The nanobody covered a surface of the Sphingomonadaceae BLUF domain-containing protein formed by helices, a short stretch of strand and the adjoining loops. All structures and binding outcomes described here were predicted computationally, and none was measured.

Target sequence: MSNEMISSISYISTARAGLTDADFQAILEEASKRNETLGLTGLLTFNGLNFMQTLEGSKKSVGECIRLIEADRRHDGLVFFDRREIKHREFPDWRMAGIMVGQDRQHGKAQLDEILSAAEIAPETRKHFESFQSFGTPAQ

Starting nanobody sequence: QVQLQESGGGLVQPGGSLRLSCAASGSIDSLDGMGWYRQPPGKQREWVATIRSNGRINYADSVKGRFAISRDNAKNTVYLQMNDLKPEDTAVYYCNARKDVGQSWGQGTQVTVSS

Here is the predicted structure of the unmutated complex.
């Protein structure tokens, strides 16, 4: 019995100015198709200003996807802040979950709670997305 | 896009039970999953339970052990069995369905738990 290790990467970036909710939906559709082809799973979040994504799969597929992400003109200022080799996928049911978060997103927290409810989600991964949700919310 | 119709809400005393139904306009076998959310009076909508097409089930901590989600693929229907109901379970309950990156929502059914 053997399981190959899974590469997991996380990044934050700044969305192109003027990127709309419809643009985000299109990004999700593209990512879902790509992930199906490459055997990738993950979560992409958008708070109106920044993207944050965790992406997991084979080292080869993650590497290919990183090149596409770096070339994508819909965002800039990429910072890869977490990279791990893991034994089991954290998002096995999500070829690409996508959530808009922040003050004006009525369902974002509930949807994030659903996705993060799985026992497979590492505490550090949970904290990344929970912190990002707070980052997009104005302090009042 | 699949249409969802919730039913089974109502007024119930604390400790009572209700069973919610969500009928889908098409085959639920083709969906990635279905679930229940709720919106208590004056609060944000919150996640309750999800059943995925592969049979995986998850519950919010607040309902574990009291609620049970299930599905009947032949009837294209998902159920939420709610037992040992408490006043804090009072909410509008919404059915949700997921396919790829898209989502569909029902109109909601009111559950009121009051003596």
């Amino acid at each position: 019995m053997s399981n190959e290790m899974i590469s997991s990467i996380s990044y934050i970036s700044t969305a192109r100015a003027g990127l709309t909710d419809a643009d985000f939906q299109a990004i999700l559709e593209e990512a879902s198709k790509r992930n199906e082809t490459l055997g990738l799973t993950g979560l992409l979040t958008f708070n109106g200003l920044n993207f944050m994504q965790t992406l997991e799969g084979s080292k080869k597929s993650v590497g290919e996807c990183i090149r596409l992400i770096e070339a994508d003109r819909r965002h800039d200022g990429l910072v890869f802040f977490d990279r791990r080799e893991i034994k089991h996928r954290e998002f096995p049911d999500w070829r690409m979950a996508g959530i808009m978060v922040g003050q004006d997103r009525q369902h974002g927290k509930a949807q994030l709670d659903e996705i993060l409810s799985a026992a497979e989600i590492a505490p550090e991964t949970r904290k990344h997305f929970e912190s990002f949700q707070s980052f997009g919310t104005p302090a009042q | 896009q699949v249409q969802l119709q919730e039913s089974g809400g109502g007024l119930v005393q604390p400790g009572g039970s209700l069973r919610l139904s969500c009928a889908a306009s098409g085959s639920i076998d083709s969906l990635d999953g279905m679930g229940w959310y709720r919106q208590p009076p004056g609060k944000q909508r919150e996640w309750v339970a999800t059943i995925r097409s592969n049979g995986r089930i998850n519950y919010a901590d607040s309902v574990k052990g009291r609620f049970a989600i299930s599905r009947d693929n032949a009837k294209n229907t998902v159920y939420l069995q709610m037992n040992d109901l408490k006043p804090e379970d009072t909410a509008v309950y919404y059915c949700n369905a997921r396919k790829d990156v898209g989502q569909s929502w029902g109109q909601g059914t009111q559950v009121t738990v009051s003596s």

Residues were numbered sequentially along each chain, without an antibody numbering scheme. Initially, the binder's CDR2 met target D93, W94, E114 and E120, while CDR3 reached target L28, E29, W94, R95, Q111 and E114. Framework residues Y37, R45, W47 and W105 lay along the helical stretch from target H107 to S117. Each mutant carried replacements in the binder and was compared with the reference, the best design up to that point.

## Mutant 1: R56K and R98F

With R56K and R98F, the design scored far below the starting reference. R56 had formed salt bridges with target D93 and E120, while R98 had rested on target W94 and paired with E114. Lysine conserved one charge and phenylalanine removed the other, but no reliable complex emerged to show which change mattered.

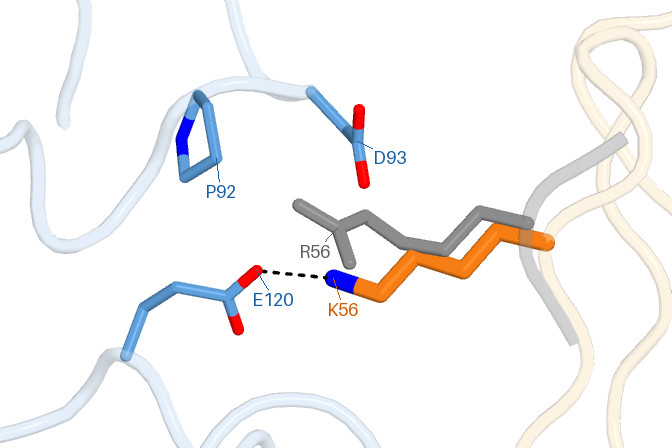
R56K near target P92, D93 and E120, with the old side chain gray, the new one orange and target residues blue. Throughout, dashed lines are the polar contacts of just the one model drawn; some don't hold up in repeat predictions, and the text doesn't count them.

## Mutant 2: N58I, R98M and Q103N

Combining N58I, R98M and Q103N decreased predicted affinity. I58 settled against target S117, and N103 preserved the hydrogen bond to target Q111. M98 still lay on target W94 but could not form the salt bridge to E114. That loss, along with hydrogen bonds lost by binder Y37, R52 and N54, may have outweighed the gains.

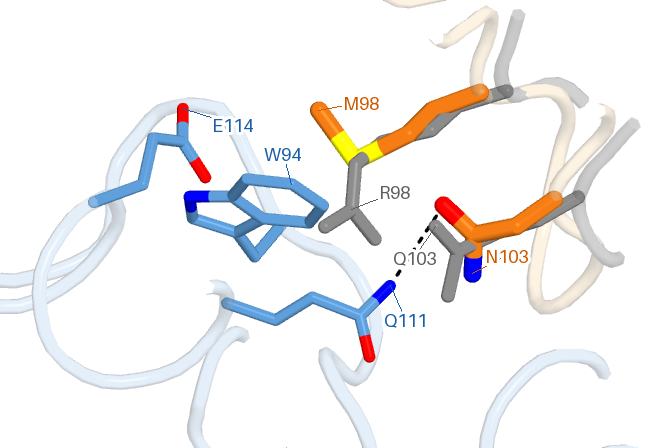
R98M and Q103N beside target W94, Q111 and E114.

## Mutant 3: D32N and Q103N

The D32N and Q103N mutant ranked better and became the reference. In CDR1, D32 had lacked a stable partner, whereas N32 hydrogen-bonded to the backbone of target D93 and lay against W94. A neutral amide plausibly approached this acidic site more easily than a carboxylate. N103 kept the bond to target Q111. Binder R52 took over the salt bridge to target E114 from R98, which now bonded to target Q111 and the G98 backbone.

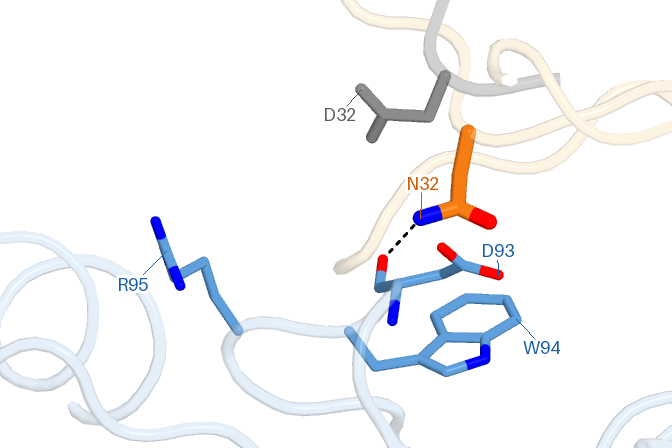
D32N beside target D93, W94 and R95.

## Mutant 4: R52A and R56D

R52A with R56D was predicted to bind much more weakly. These CDR2 arginines had between them paired with target D93, E114 and E120. The mutant could not be placed reliably, probably because two positive charges had been removed and a negative one set against an acidic patch.

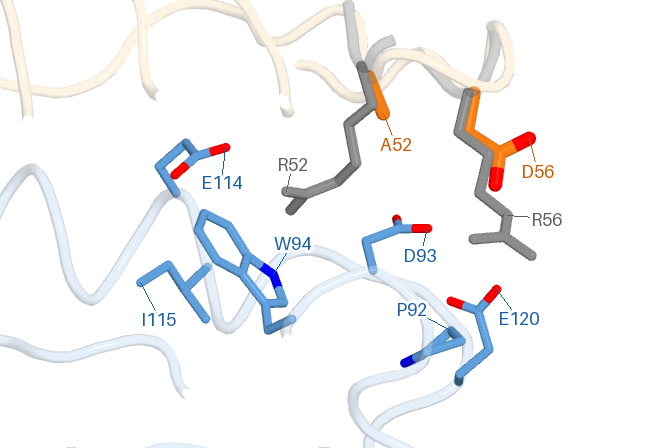
R52A and R56D overlaid on the reference pose, near target D93, W94, E114 and E120.

## Mutant 5: N32D, N58I and K99R

Introducing N32D, N58I and K99R gave a design that scored below the reference. Restored D32 lost the backbone bond to target D93 and only grazed W94, and the salt bridge to target E114 reverted to binder R98. I58 gained packing against target S117 and A118, while R99 found no lasting partner. The contacts pointed to the reversion as the likeliest cost.

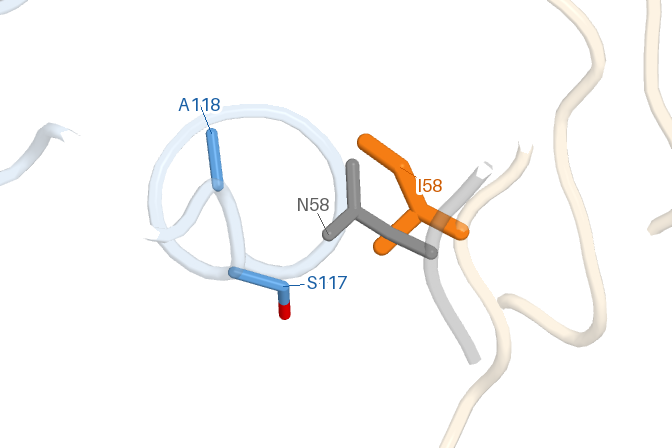
N58I beside target S117 and A118.

## Mutant 6: T50N, R52H and D100W

Predicted affinity decreased sharply with T50N, R52H and D100W. N50 stayed against target E114 without threonine's hydrogen bond, and the shorter, largely neutral H52 formed neither of arginine's salt bridges. W100 exchanged a backbone bond to target R95 for packing across D93, W94 and R95, which apparently could not offset the polar losses.

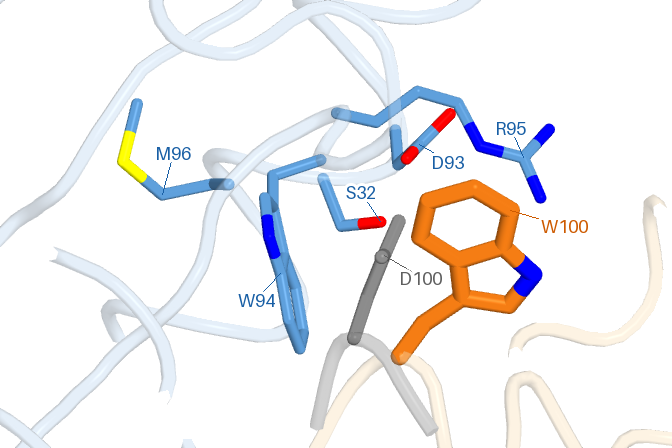
D100W with target S32, D93, W94, R95 and M96.

## Mutant 7: R52V and V101Y

The pair R52V and V101Y ranked far worse. Y101 covered target L28 and E29, as valine had. V52 still touched target D93, but the salt bridges to D93 and E114 and the packing on W94 disappeared, suggesting that a small nonpolar side chain suited this site poorly.

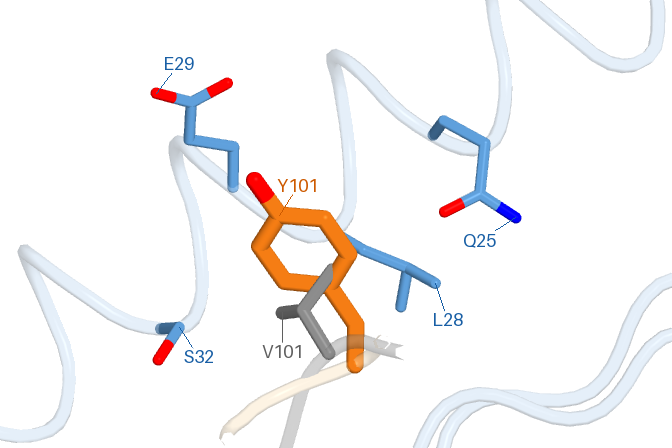
V101Y with target Q25, L28, E29 and S32.

## Mutant 8: N32D and N58V

Together, N32D and N58V were predicted to weaken binding. V58, like asparagine, only brushed target S117. D32 gave up the contacts with target D93 and W94, and binder R98 again left target G98 and Q111 for E114. The resemblance to mutant 5 supported a preference for the amide at position 32, although neither mutant isolated it.

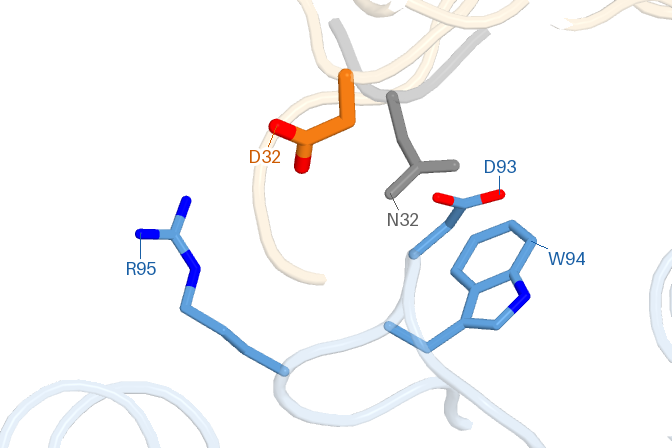
N32D near target D93, W94 and R95.

## Mutant 9: G33A, S53G and N58I

Carrying G33A, S53G and N58I, this mutant scored above the reference and replaced it. I58 rested on target S117 and A118, which asparagine had scarcely reached, plausibly supplying useful nonpolar contact. A33 lightly touched target W94, while position 53 remained without a steady partner. Binder N96 replaced R98 in bonding to target Q111. Since I58 had also appeared in two poorer mutants, its own contribution remained uncertain.

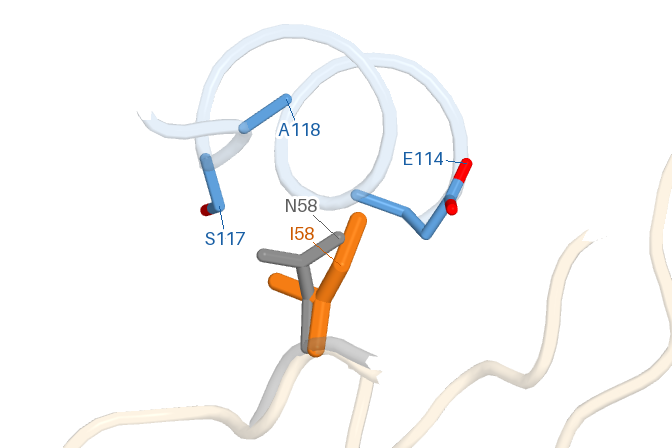
N58I near target E114, S117 and A118.

## Mutant 10: A33P, R52D and R98A

A33P, R52D and R98A produced a large decrease in predicted affinity, and no dependable pose was found. D52 reversed the charge that had paired with target D93 and E114, while A98 removed the long side chain that had lain on target W94. Proline may also have strained CDR1.

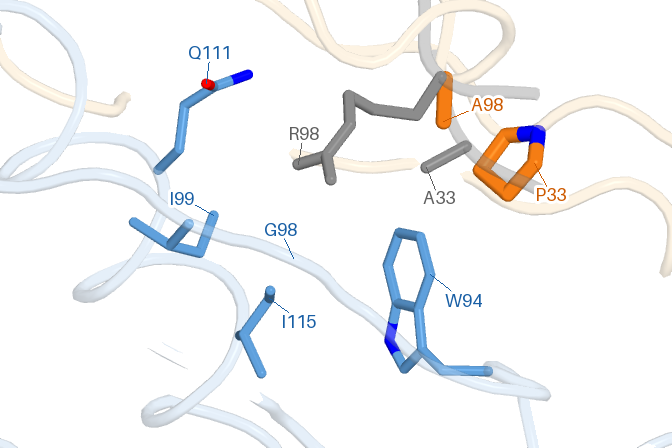
R98A and A33P overlaid on the reference pose, near target W94, G98 and Q111.

## Mutant 11: R52Y and N54D

The mutant bearing R52Y and N54D ranked worse. Y52 lost both salt bridges but still touched target D93 and hydrogen-bonded to E114, perhaps a partial substitute. Where N54 had bonded to target D93, D54 brought a like charge close to it. Binder I58 also lost its packing.

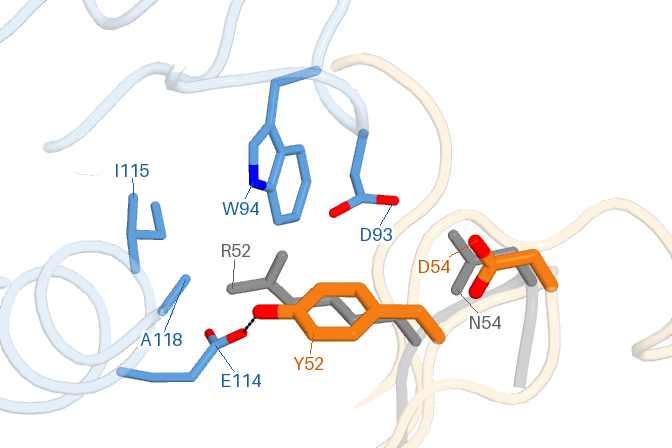
R52Y and N54D near target D93, W94 and E114.

## Mutant 12: N54D, I58T and N103G

With N54D, I58T and N103G, the nanobody scored far below the reference. The original residues had engaged target D93, the S117 and A118 pair, and Q111, respectively. Charge repulsion, reduced nonpolar surface and a missing amide were all possible causes, but the complex was too uncertain to distinguish them.

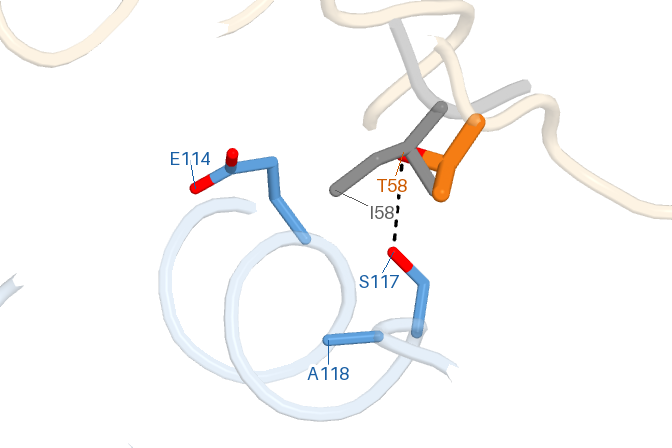
I58T near target E114, S117 and A118.

## Mutant 13: N32Y and V101H

Predicted affinity decreased after N32Y and V101H. Y32 kept neither of asparagine's contacts with target D93 and W94, suggesting that neutrality alone was insufficient and that size mattered too. H101 retained packing on target E29 but not L28, and binder I58 lost its hold on target S117 and A118.

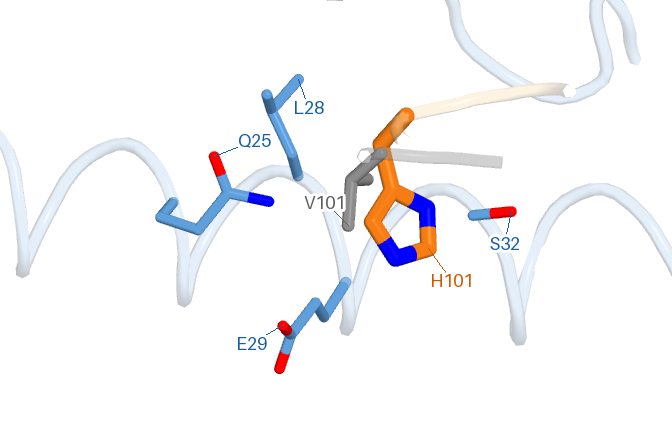
V101H with target Q25, L28, E29 and S32.

## Mutant 14: R52M, N96G and R98N

The combination of R52M, N96G and R98N ranked far worse and yielded no trustworthy complex. Methionine offered length without the charge that had paired with target D93 and E114. Glycine lacked the amide that had bonded to target Q111, and N98 may have been too short to span target W94 and G98.

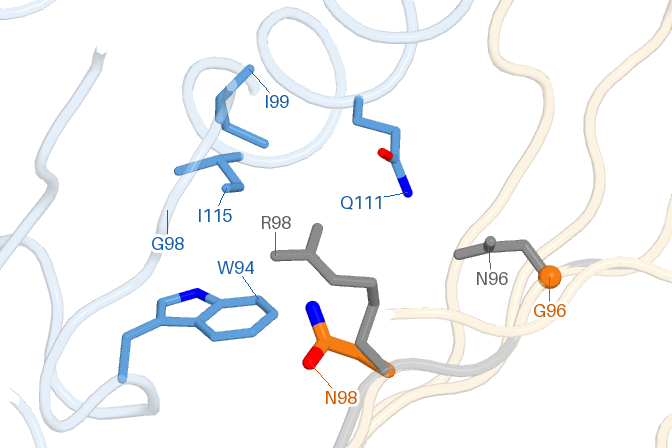
R98N and N96G overlaid on the reference pose, near target W94, G98 and Q111.

## Mutant 15: N54S and K99S

The N54S and K99S mutant was predicted to bind more tightly, and both replacements were kept. S54 gave up the hydrogen bond to target D93, and S99 only skimmed target W94, so their own contacts did not explain the gain. Neighbouring binder D100, however, gained bonds to target S32 and the R95 backbone, along with packing on R95. The smaller side chains may have let the loops settle more closely.

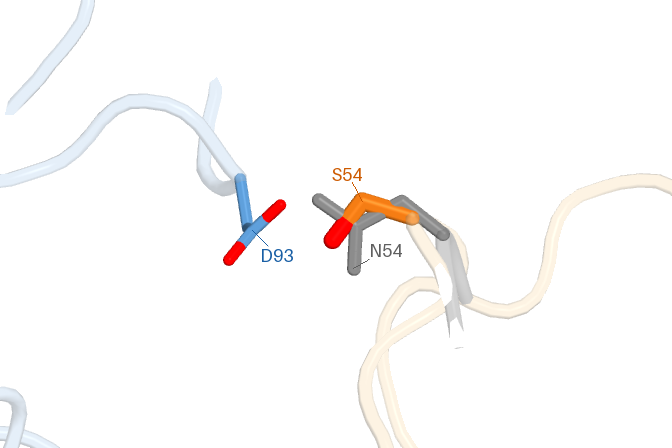
N54S beside target D93.

## Mutant 16: R52N and S54Y

R52N with S54Y scored far below the new reference. N52 offered a hydrogen bond to target D93 in place of salt bridges to D93 and E114, probably a poor exchange. Y54, like serine, hardly met target D93, and binder A33 and I58 lost their packing.

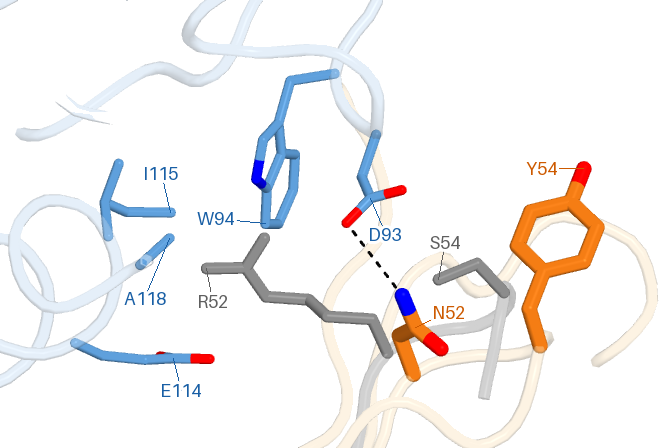
R52N and S54Y near target D93, W94 and E114.

## The resulting interface

Mutant 15 was the best design overall and ranked far better than the start. It carried D32N, G33A, S53G, N54S, N58I, K99S and Q103N, and its interface was modelled with confidence.

Final sequence: QVQLQESGGGLVQPGGSLRLSCAASGSIDSLNAMGWYRQPPGKQREWVATIRGSGRIIYADSVKGRFAISRDNAKNTVYLQMNDLKPEDTAVYYCNARSDVGNSWGQGTQVTVSS

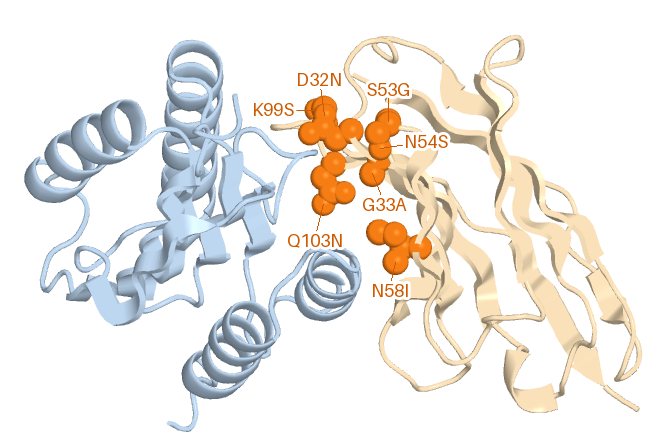
The final complex, with the target pale blue, the binder pale orange and side chains differing from the start as orange spheres.

The predictions favored arginines facing the target's acidic patch, with binder R52 bridging target D93 and E114 and binder R56 reaching target E120. Around target W94, they favored a compact neutral amide at binder position 32, alanine at 33 and arginine at 98. Binder T50 hydrogen-bonded to target E114, N96 and N103 to target Q111, and D100 to target S32 and R95. Nonpolar I58 and V101 and the framework aromatics supplied packing.

Every mutant that replaced R52 or R98 ranked worse, as did those introducing acids at binder positions 32, 54 or 56, and added aromatic bulk never rescued a design. Because replacements always came in groups, these preferences were inferences, best supported for retaining R52 and R98 and keeping negative charge away from target D93.